# Fitting a minibinder to a TPR repeat

The site on this TPR repeat from Formosa posed a problem of mixed chemistry. Its helices and an adjoining loop displayed nonpolar side chains among lysines and glutamates, so a binder had to cover greasy surface while leaving the nearby charges either paired or in water.

Target sequence: MKFRFVYIFIILLGLPQLLYSQSRFSEAQTYFDTGNYTKVISILEPLTKEISDNRSKAIELLGDAYSHTKDWDSAINQYNVLVDLNPEVANYHYKYGGALAMKALTVNKLMAIPLILEAKSECIQASELDPNHIESRWALVKIYMELPAVLGGSTSKAITYANQLESLTKVDGYLAKGYLYNKADDFKHAEQFYKQALDIGGSKTCYMALAEFYLNRDQKEKAIAVLRKGYGRLEAEELQQKIEDITP

Starting binder, 66 residues: SIFTPEQIETGKQILAQDRKKEGDDRVLTDEQILEKAKQILTFPENFTDQDLRNGLGYFVDHREGR

A model of the two together, with the target as the first chain:
């Protein structure tokens, strides 16, 4: 009886707080799903400081809301806490690295260097924690290909991550190799890889990638033809918008 | 290019951070460290804003779908 009263008493004291926290989190998730990120922030800023249950999920959602409002400093702060609490979760390292990368675009280039290197490190960590993490590998392909060698750029590492993408999905691997060959001015192989990715994937991303390859080569008519074919098959608004952006 | 002592130290810190994160435990001489730090400090002169956007292009393209 004594232990039953203690358990009942603990439940009655803790249950109202748990229900309140779950209700506020669900409300924030609903605002996030409908694009009202300001409301998400107003709910979660105080909640993440006051709760222990679902705290990591609340911190992640708050960081995501800050990212959508392009408040990269606040997103970085939330994602940093998220990684500290959950150092084994690959996607949290990726989100943290992404926020650092986006901030790097807003500061002078000398101040951007530490942010770029930290973003690279966090993407590496994500890829090592999860052998199936596609987004970190994609980010690393571009980071390693575009950074100068003195800052740790490496065409061979870019190729390594493109090969890992290919082993995960042929479409991502072929898109990454299309990008790499295009950067190397091997436009014949670049076109072949982009076409192969499109033939297998048939996605909006594949149509856009091939079209942008043609646009960068001053082959506007080929780009329009690819976009029109994609729009006819997918009815994706982004493809039609791209056609309108590039036609007089 | 003449760099201040504070700038040289910044370049050395960036080099050390990158080496640690990459697991590069090669022993470098003071001369090698200084030269690599100077190469880092010239990066803004040899790397355009567009080159930076290209390198971070995956994040730029997916920034809203984080």
């Amino acid at each position: 009886m004594k232990f039953r009263f203690v358990y009942i008493f603990i439940i009655l004291l803790g249950l109202p707080q748990l229900l309140y926290s779950q209700s506020r989190f669900s409300e924030a998730q609903t605002y996030f799903d409908t694009g009202n990120y300001t409301k998400v922030i107003s709910i979660l800023e105080p909640l993440t400081k006051e709760i222990s249950d679902n705290r990591s999920k609340a911190i992640e959602l708050l960081g995501d809301a800050y990212s959508h409002t392009k408040d990269w400093d606040s997103a970085i702060n939330q994602y940093n806490v998220l990684v500290d609490l959950n150092p084994e979760v690959a996607n949290y390292h990726y989100k943290y690295g992404g926020a650092l990368a986006m901030k790097a675009l807003t500061v002078n280039k000398l101040m951007a260097i530490p942010l770029i290197l930290e973003a690279k490190s966090e993407c590496i960590q994500a890829s090592e924690l999860d052998p199936n993490h596609i987004e970190s590998r994609w980010a690393l392909v571009k980071i390693y290909m575009e950074l100068p060698a003195v800052l740790g750029g490496s065409t061979s590492k870019a190729i390594t991550y493109a090969n890992q993408l290919e082993s995960l999905t042929k479409v991502d691997g072929y898109l990454a190799k299309g990008y790499l060959y295009n950067k190397a001015d091997d436009f014949k192989h670049a076109e072949q890889f982009y076409k192969q990715a499109l033939d297998i994937g048939g996605s909006k991303t594949c149509y856009m990638a091939l079209a942008e390859f043609y646009l960068n080569r001053d082959q506007k008519e080929k780009a329009i033809a690819v976009l029109r074919k994609g729009y006819g098959r997918l009815e994706a608004e982004e493809l039609q918008q791209k056609i309108e952006d590039i036609t007089p | 290019s003449i760099f201040t002592p504070e700038q040289i130290e910044t370049g050395k810190q960036i080099l050390a951070q990158d080496r640690k994160k990459e697991g590069d435990d090669r022993v470098l001489t003071d001369e090698q460290i200084l030269e690599k730090a100077k190469q880092i400090l010239t990066f803004p002169e040899n790397f355009t804003d567009q080159d930076l956007r290209n390198g971070l292009g995956y994040f730029v393209d997916h920034r809203e779908g984080r």

All structures and binding changes described here were predicted by computation, and none was measured. Each design was made from the running best and compared with it, and mutations were carried forward only where stated.

## The contact faces of helices 2 and 3

The first design, Y58R/F59L in binder helix 3, was disfavored by the calculation. Y58 had rested against target E135, W138 and A139, while F59 had filled a pocket formed by target Y94, G97, G98, A101, C123 and A139. Glycines and alanines leave hollows on a helix that a flat ring can occupy. The variant could not be placed reliably, so losing aromatic packing was a plausible cause, but neither mutation could be singled out.

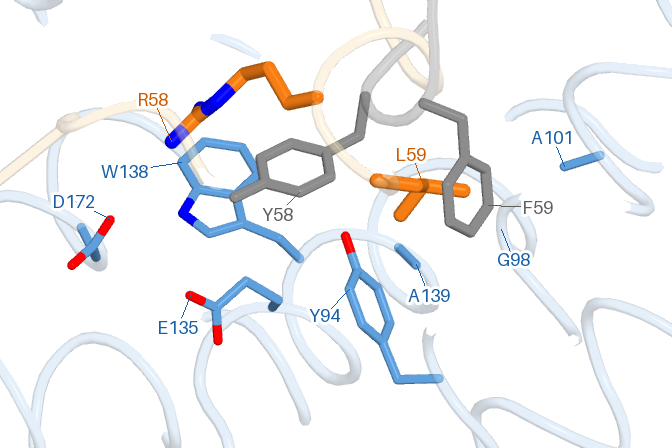
Y58R/F59L near target Y94, G98, A101, E135 and W138, with old side chains in gray, new ones in orange and target residues in blue. Here and below, any dashes link polar atoms that lie close in one sampled model; the description keeps to bonds found in a majority of the models.

With P44A, in helix 2, computed binding went up sharply. The proline had touched target K109 and L110. Alanine kept only L110, but binder L41 now reached L110 too, and binder F47 met target K109. Proline lacks a backbone amide hydrogen and strains most helical positions, so alanine may have let this segment settle better. Although binder D18 and E22 lost some polar contacts, this design became the running best.

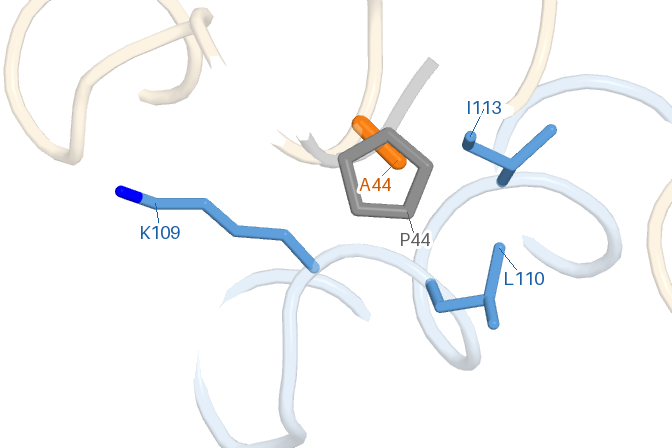
P44A beside target K109, L110 and I113.

Q39Y, also in helix 2, was predicted to be harmful. Glutamine had lain against V150 in the target loop, whereas tyrosine found no lasting partner. The surrounding packing changed as well: binder F43 and F47 gained contacts on the loop, while binder K36 lost V150 and binder I40 lost target L151. The rigid ring apparently fitted this spot less well than the flexible glutamine.

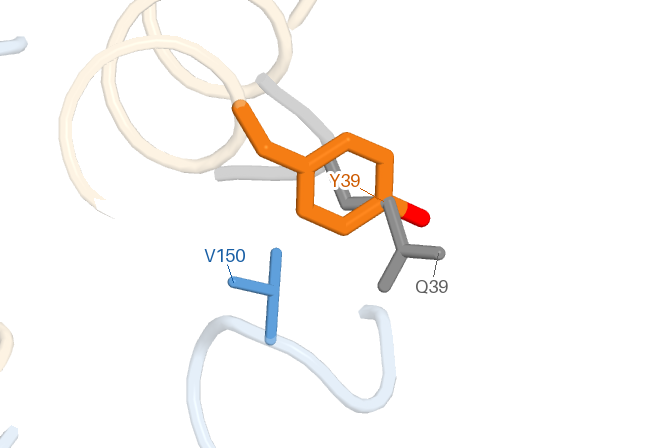
Q39Y next to target V150.

Q39M/F47D, which changed helix 2 and the loop after it, was expected to be a weaker binder. Methionine preserved the contact with target V150. F47 had both leaned on target K109 and hydrogen-bonded to it through the backbone, and aspartate replaced these with a salt bridge. An exposed ion pair may have been poor compensation for that packing, although the methionine could also have contributed.

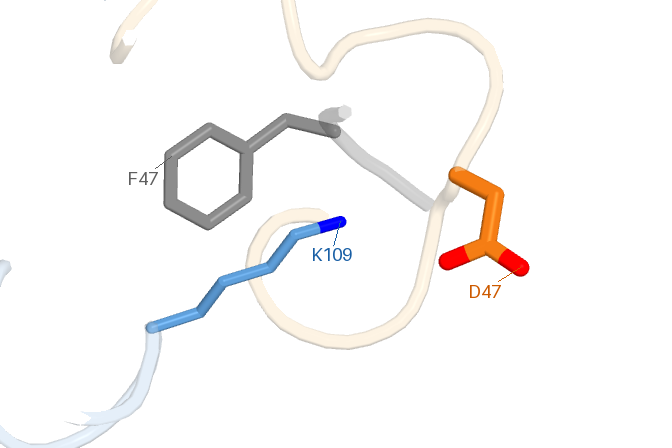
F47D at target K109, with the old binder laid onto the new pose.

I40D/Y58H, spanning helices 2 and 3, left computed binding about level. I40 had covered target V150 and L151, and aspartate held on to neither. Histidine retained the tyrosine's target neighbors Y94, E135 and W138, hydrogen-bonded to Y94 and E135, and reached A139 and K142. The binder also shifted, with its D30 replacing its E22 as the partner of target K120. Gains and losses may have cancelled, so neither mutation was shown to be harmless alone.

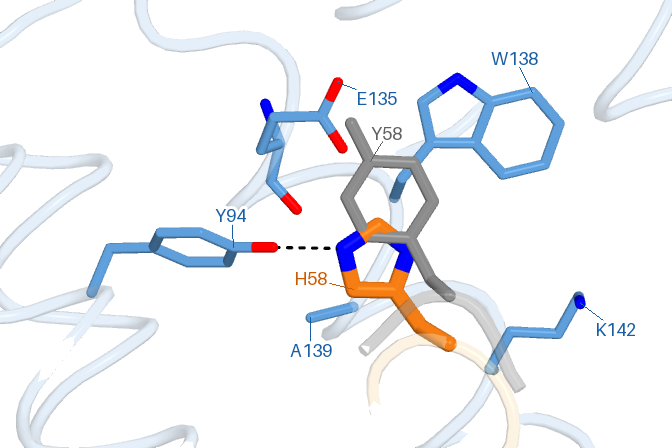
Y58H among target Y94, E135, W138, A139 and K142.

The calculation strongly disfavored F43V/F59D. F43, in helix 2, had spanned target I113, P148 and L151, and F59 had occupied the pocket under helix 3. No dependable bound arrangement emerged for the variant. Valine has less reach than phenylalanine, and burying aspartate in a largely nonpolar hollow would strip water from a charge. Either or both could have caused the loss.

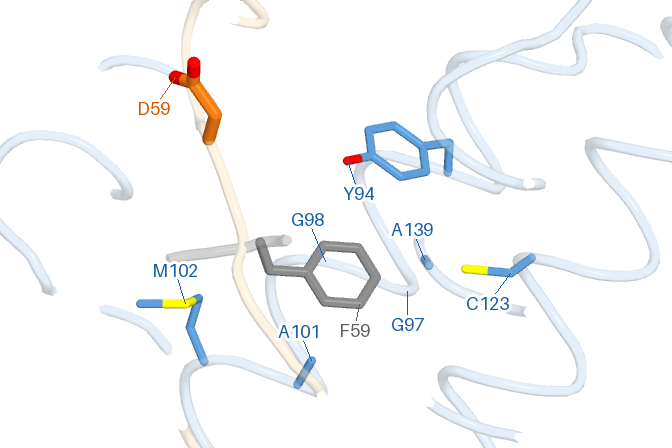
F59D near target Y94, G98, A101, C123 and A139, with the variant laid onto the earlier design's pose.

F59W was predicted to be harmless, with no clear benefit. Tryptophan kept all the pocket contacts of phenylalanine, extended to target M102 and I143, and formed a hydrogen bond with target Y94. The pocket seemed to have room for a larger ring, but the extra contacts brought no net computed gain. The running best still carried only P44A.

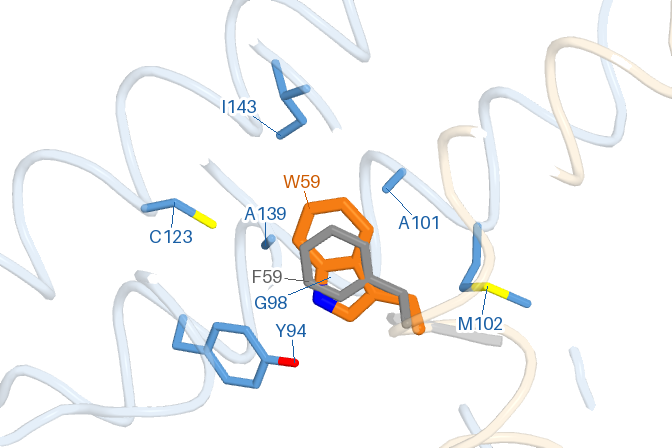
F59W among target Y94, A101, M102, C123, A139 and I143.

## Helix 1 and the surface around target K120

Computed binding went down with E22R/I40L, in helices 1 and 2. E22 had formed a salt bridge with target K120, whereas arginine, bearing the same charge as that lysine, made no stable contact. Leucine at binder position 40 touched target I113 in place of V150 and L151, and binder K36 and Q39 also let go of V150. Charge reversal and a looser hold on the loop were both reasonable explanations, and this design did not separate them.

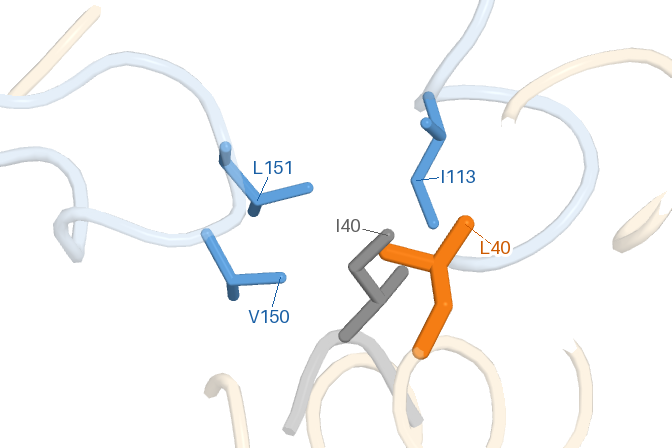
I40L with target I113, V150 and L151.

K21V, in helix 1, was strongly favored by the calculation. Lysine had touched only target S121, while valine sat against both K120 and S121. Nearby, binder Q17 gained packing with target P114 and L117 and a hydrogen bond to the P114 backbone. A compact, uncharged side chain probably suited the hydrocarbon stem of K120 better than another positive charge did. K21V joined P44A in the running best.

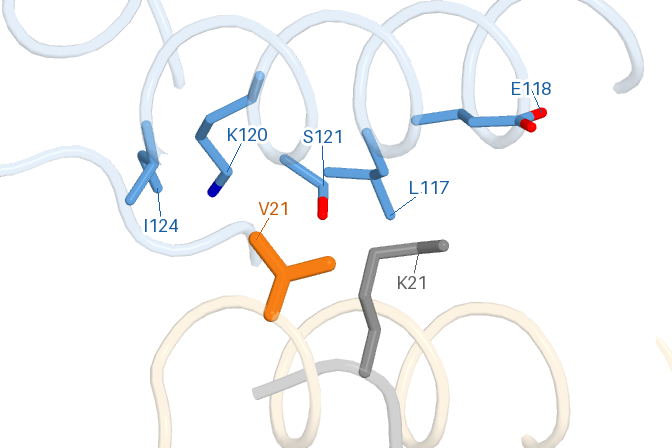
K21V facing target L117, E118, K120, S121 and I124.

## The nonpolar stretch from target L105 to I116

A44R, in helix 2, was expected to weaken binding. Alanine had touched only target L110, and arginine spread across K109, L110 and I113. Elsewhere, however, binder T10, I14 and K36 lost their respective contacts with target L110, P114 and V150. The long cationic side chain may have crowded the interface and repelled K109. Taken with the proline comparison, this suggested a preference for a small, helix-forming residue.

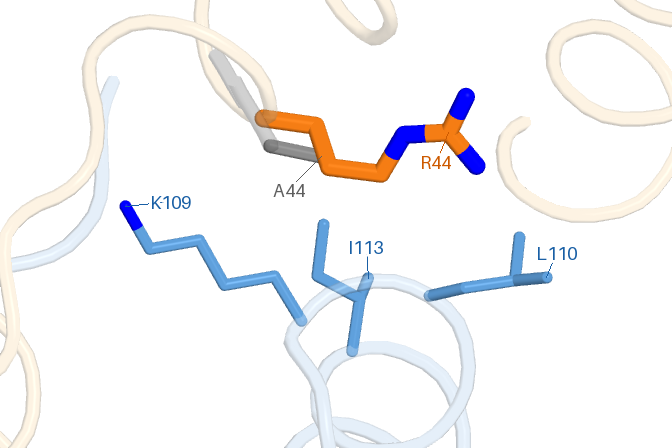
A44R beside target K109, L110 and I113.

In helix 3, L52V lowered computed binding. Leucine had bridged target L105 and I116, and the shorter valine reached only L105. Valine also branches close to the backbone, which helices accommodate less readily, so its shape may have mattered more than its length.

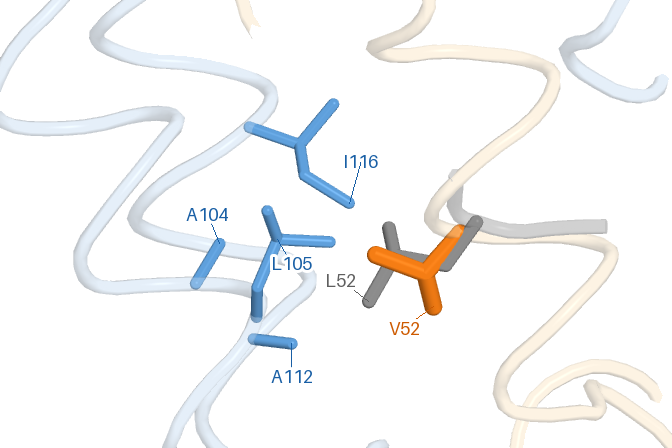
L52V near target A104, L105, A112 and I116.

L52A, at the same position, made little difference to predicted binding. Alanine only grazed target L105 and did not reach I116. However, binder F47 moved from target I113 to I116, giving up its hydrogen bond to target K109, and binder D49 paired with that lysine. This rearrangement, or alanine's ease in a helix, may have offset the missing packing. Side-chain size alone could not explain both results, and L52 stayed in the running best.

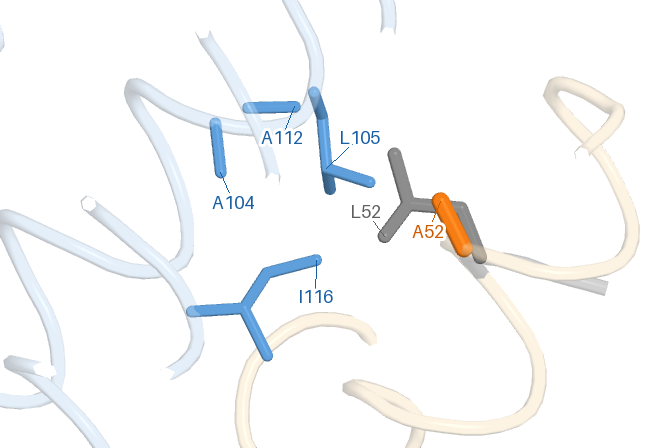
L52A near target A104, L105, A112 and I116.

## The contact faces of helices 1 and 3

E22W/G55Y was predicted to be very harmful. In the running best, E22 of helix 1 had formed salt bridges with target K120 and K157 and a hydrogen bond with Y144. Tryptophan exchanged that network for packing against target K120 and I124. G55 of helix 3 had just brushed target K142, I143 and E146, whereas tyrosine lay against E146 and L147. Binder Q17 also lost its hold on target P114 and L117. Lost charge pairing, bulk at a close approach, or both may have been responsible.

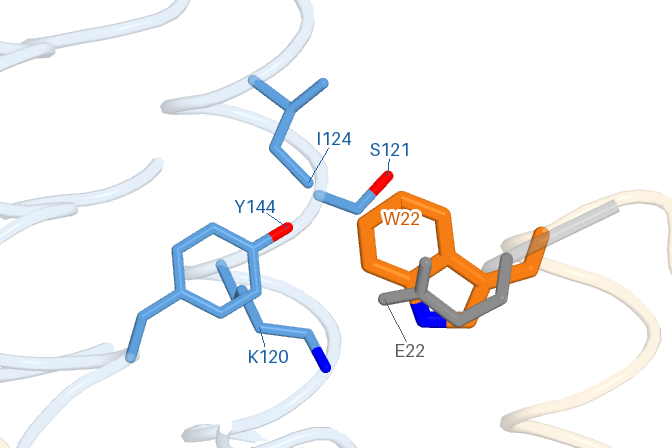
E22W near target K120, S121, I124 and Y144, with the old binder laid onto the new pose.

The calculation was essentially indifferent to R63Y, late in helix 3. Arginine had contacted target W72, G98 and M102 and hydrogen-bonded to the backbone of target K95. Tyrosine kept W72 and M102 and added target S67, but lost G98 and the hydrogen bond. Both side chains have flat groups that can lie against tryptophan or methionine, which may explain the even trade. The running best was unchanged.

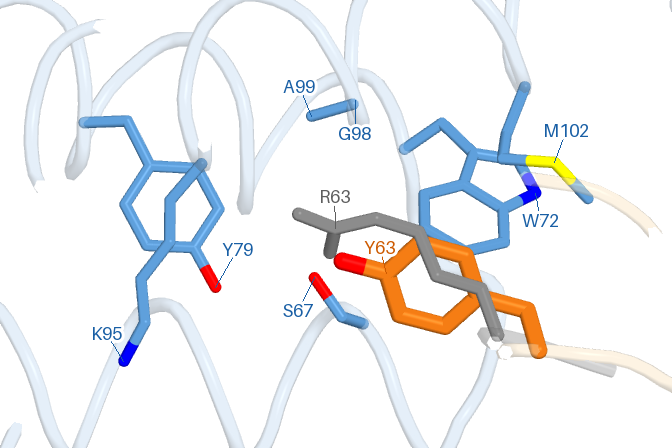
R63Y among target S67, W72, K95, G98 and M102.

D18A/R63Y was expected to be a stronger binder. Y63 made the same contacts as in the preceding design, where it had been neutral, so the gain pointed to D18A in helix 1, at least in this pairing. Alanine kept the aspartate's packing with target L117 and L151 but gave up a salt bridge to target K120 and a hydrogen bond to the backbone of target G152. Holding a carboxylate between leucines may have cost more than those polar bonds returned. Both mutations entered the running best.

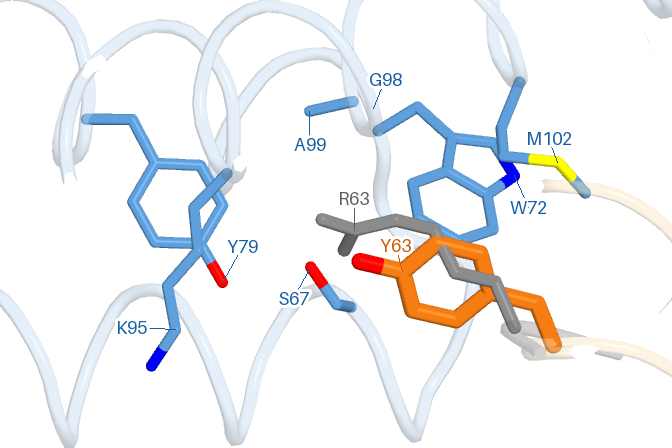
R63Y, from the D18A/R63Y design, with target S67, W72, Y79, K95 and M102.

Computed binding held roughly steady with F59Y in helix 3. The ring kept the same pocket neighbors, and tyrosine added hydrogen bonds to the backbone of target Y94 and G98, while binder L56 lost touch with target L105. The new bonds perhaps only repaid the cost of removing a hydroxyl from water. Phenylalanine was retained.

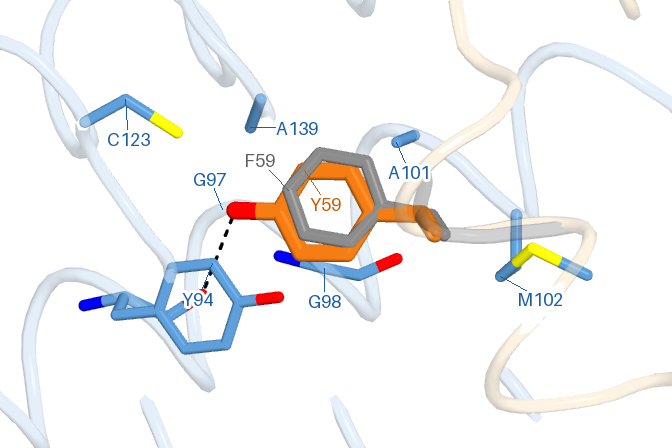
F59Y among target Y94, G97, G98, A101, C123 and A139.

V21R, in helix 1, was disfavored by the calculation. Valine had rested on target K120 and S121, whereas arginine lay along target L117 and E118 and hydrogen-bonded to S121. Binder Q17 and A18 both lost L117, and Q17 also lost its bond to the backbone of target P114. As with the original lysine, a long positive side chain here seemed to interfere with its neighbors' packing.

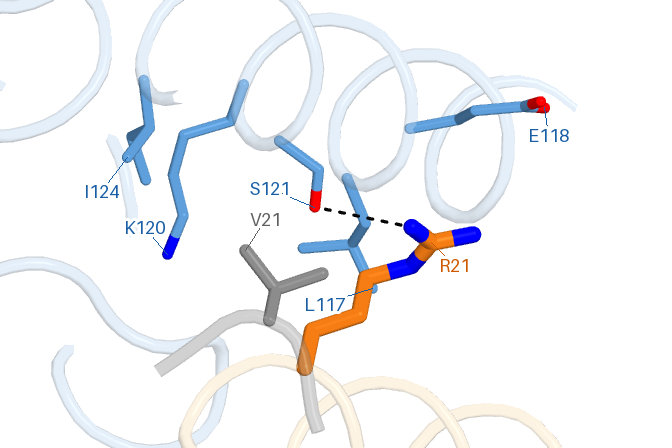
V21R facing target L117, E118, K120, S121 and I124.

With I14W/A18F, both in helix 1, computed binding fell steeply. Tryptophan kept the isoleucine's contacts with target I113 and P114 and added L110. Phenylalanine kept the alanine's contacts with target L117 and L151 and added V150. Meanwhile binder T10 lost L110, binder Q17 lost its hydrogen bond, and binder E22 no longer packed against target Y144. The large rings may have wedged the helix out of register, though their separate effects were unknown.

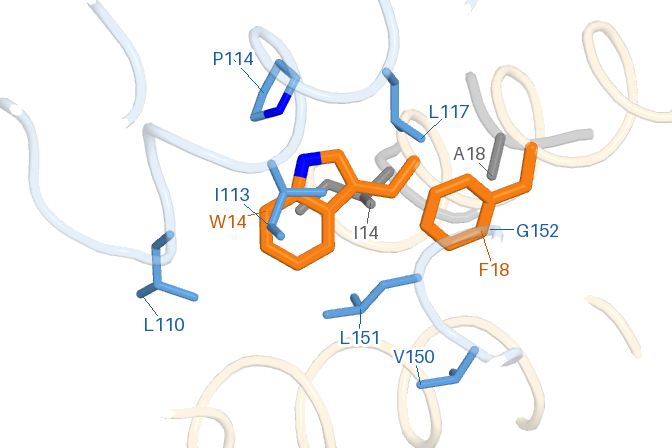
I14W/A18F against target L110, I113, P114, L117, V150 and L151.

## The whole interface

The best design overall carried D18A/K21V/P44A/R63Y. It was expected to be a much stronger binder than the starting design, and its interface was modelled with confidence.

Final sequence: SIFTPEQIETGKQILAQARKVEGDDRVLTDEQILEKAKQILTFAENFTDQDLRNGLGYFVDHYEGR

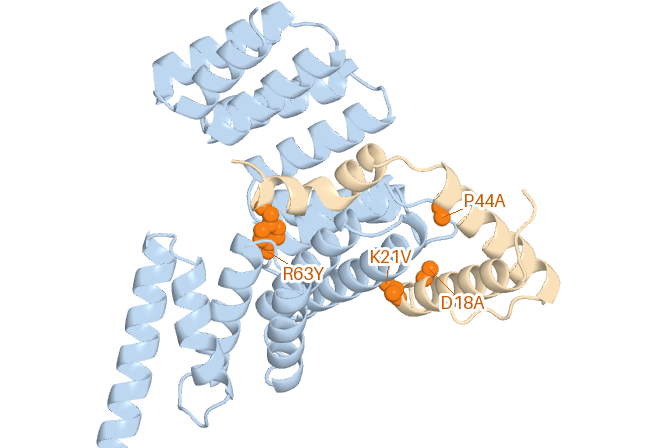
The final complex, with the target in pale blue, the binder in pale orange and the side chains that differ from the start as orange spheres.

On binder helix 3, the predictions favored an aromatic ring at position 59, in the pocket around target G98 and A101. Phenylalanine, tyrosine and tryptophan served about equally, while leucine and aspartate appeared only in disfavored double mutants. Binder position 63 accepted arginine or tyrosine, and position 52 did better with leucine or alanine than with valine.

On helices 1 and 2, the predictions favored small, uncharged side chains: alanine at 18 against target L117 and L151, valine at 21 against target K120 and S121, and alanine at 44 against target L110. Around them, the best design kept binder E22 paired with target K120 and K157, binder Q39 on target V150, and nonpolar binder I14, I40, F43 and F47 over the patch formed by target I113 and its neighbors, including the loop. Of these retained positions, only 39 was tested alone.

The predictions argued against long positive side chains at binder positions 21 and 44 and against tyrosine at 39. On the weaker evidence of paired mutations, they also discouraged replacing the acid at 22 or placing large rings at 14, 18 and 55. Overall, they favored side chains that fitted the available space and left their neighbors' contacts intact.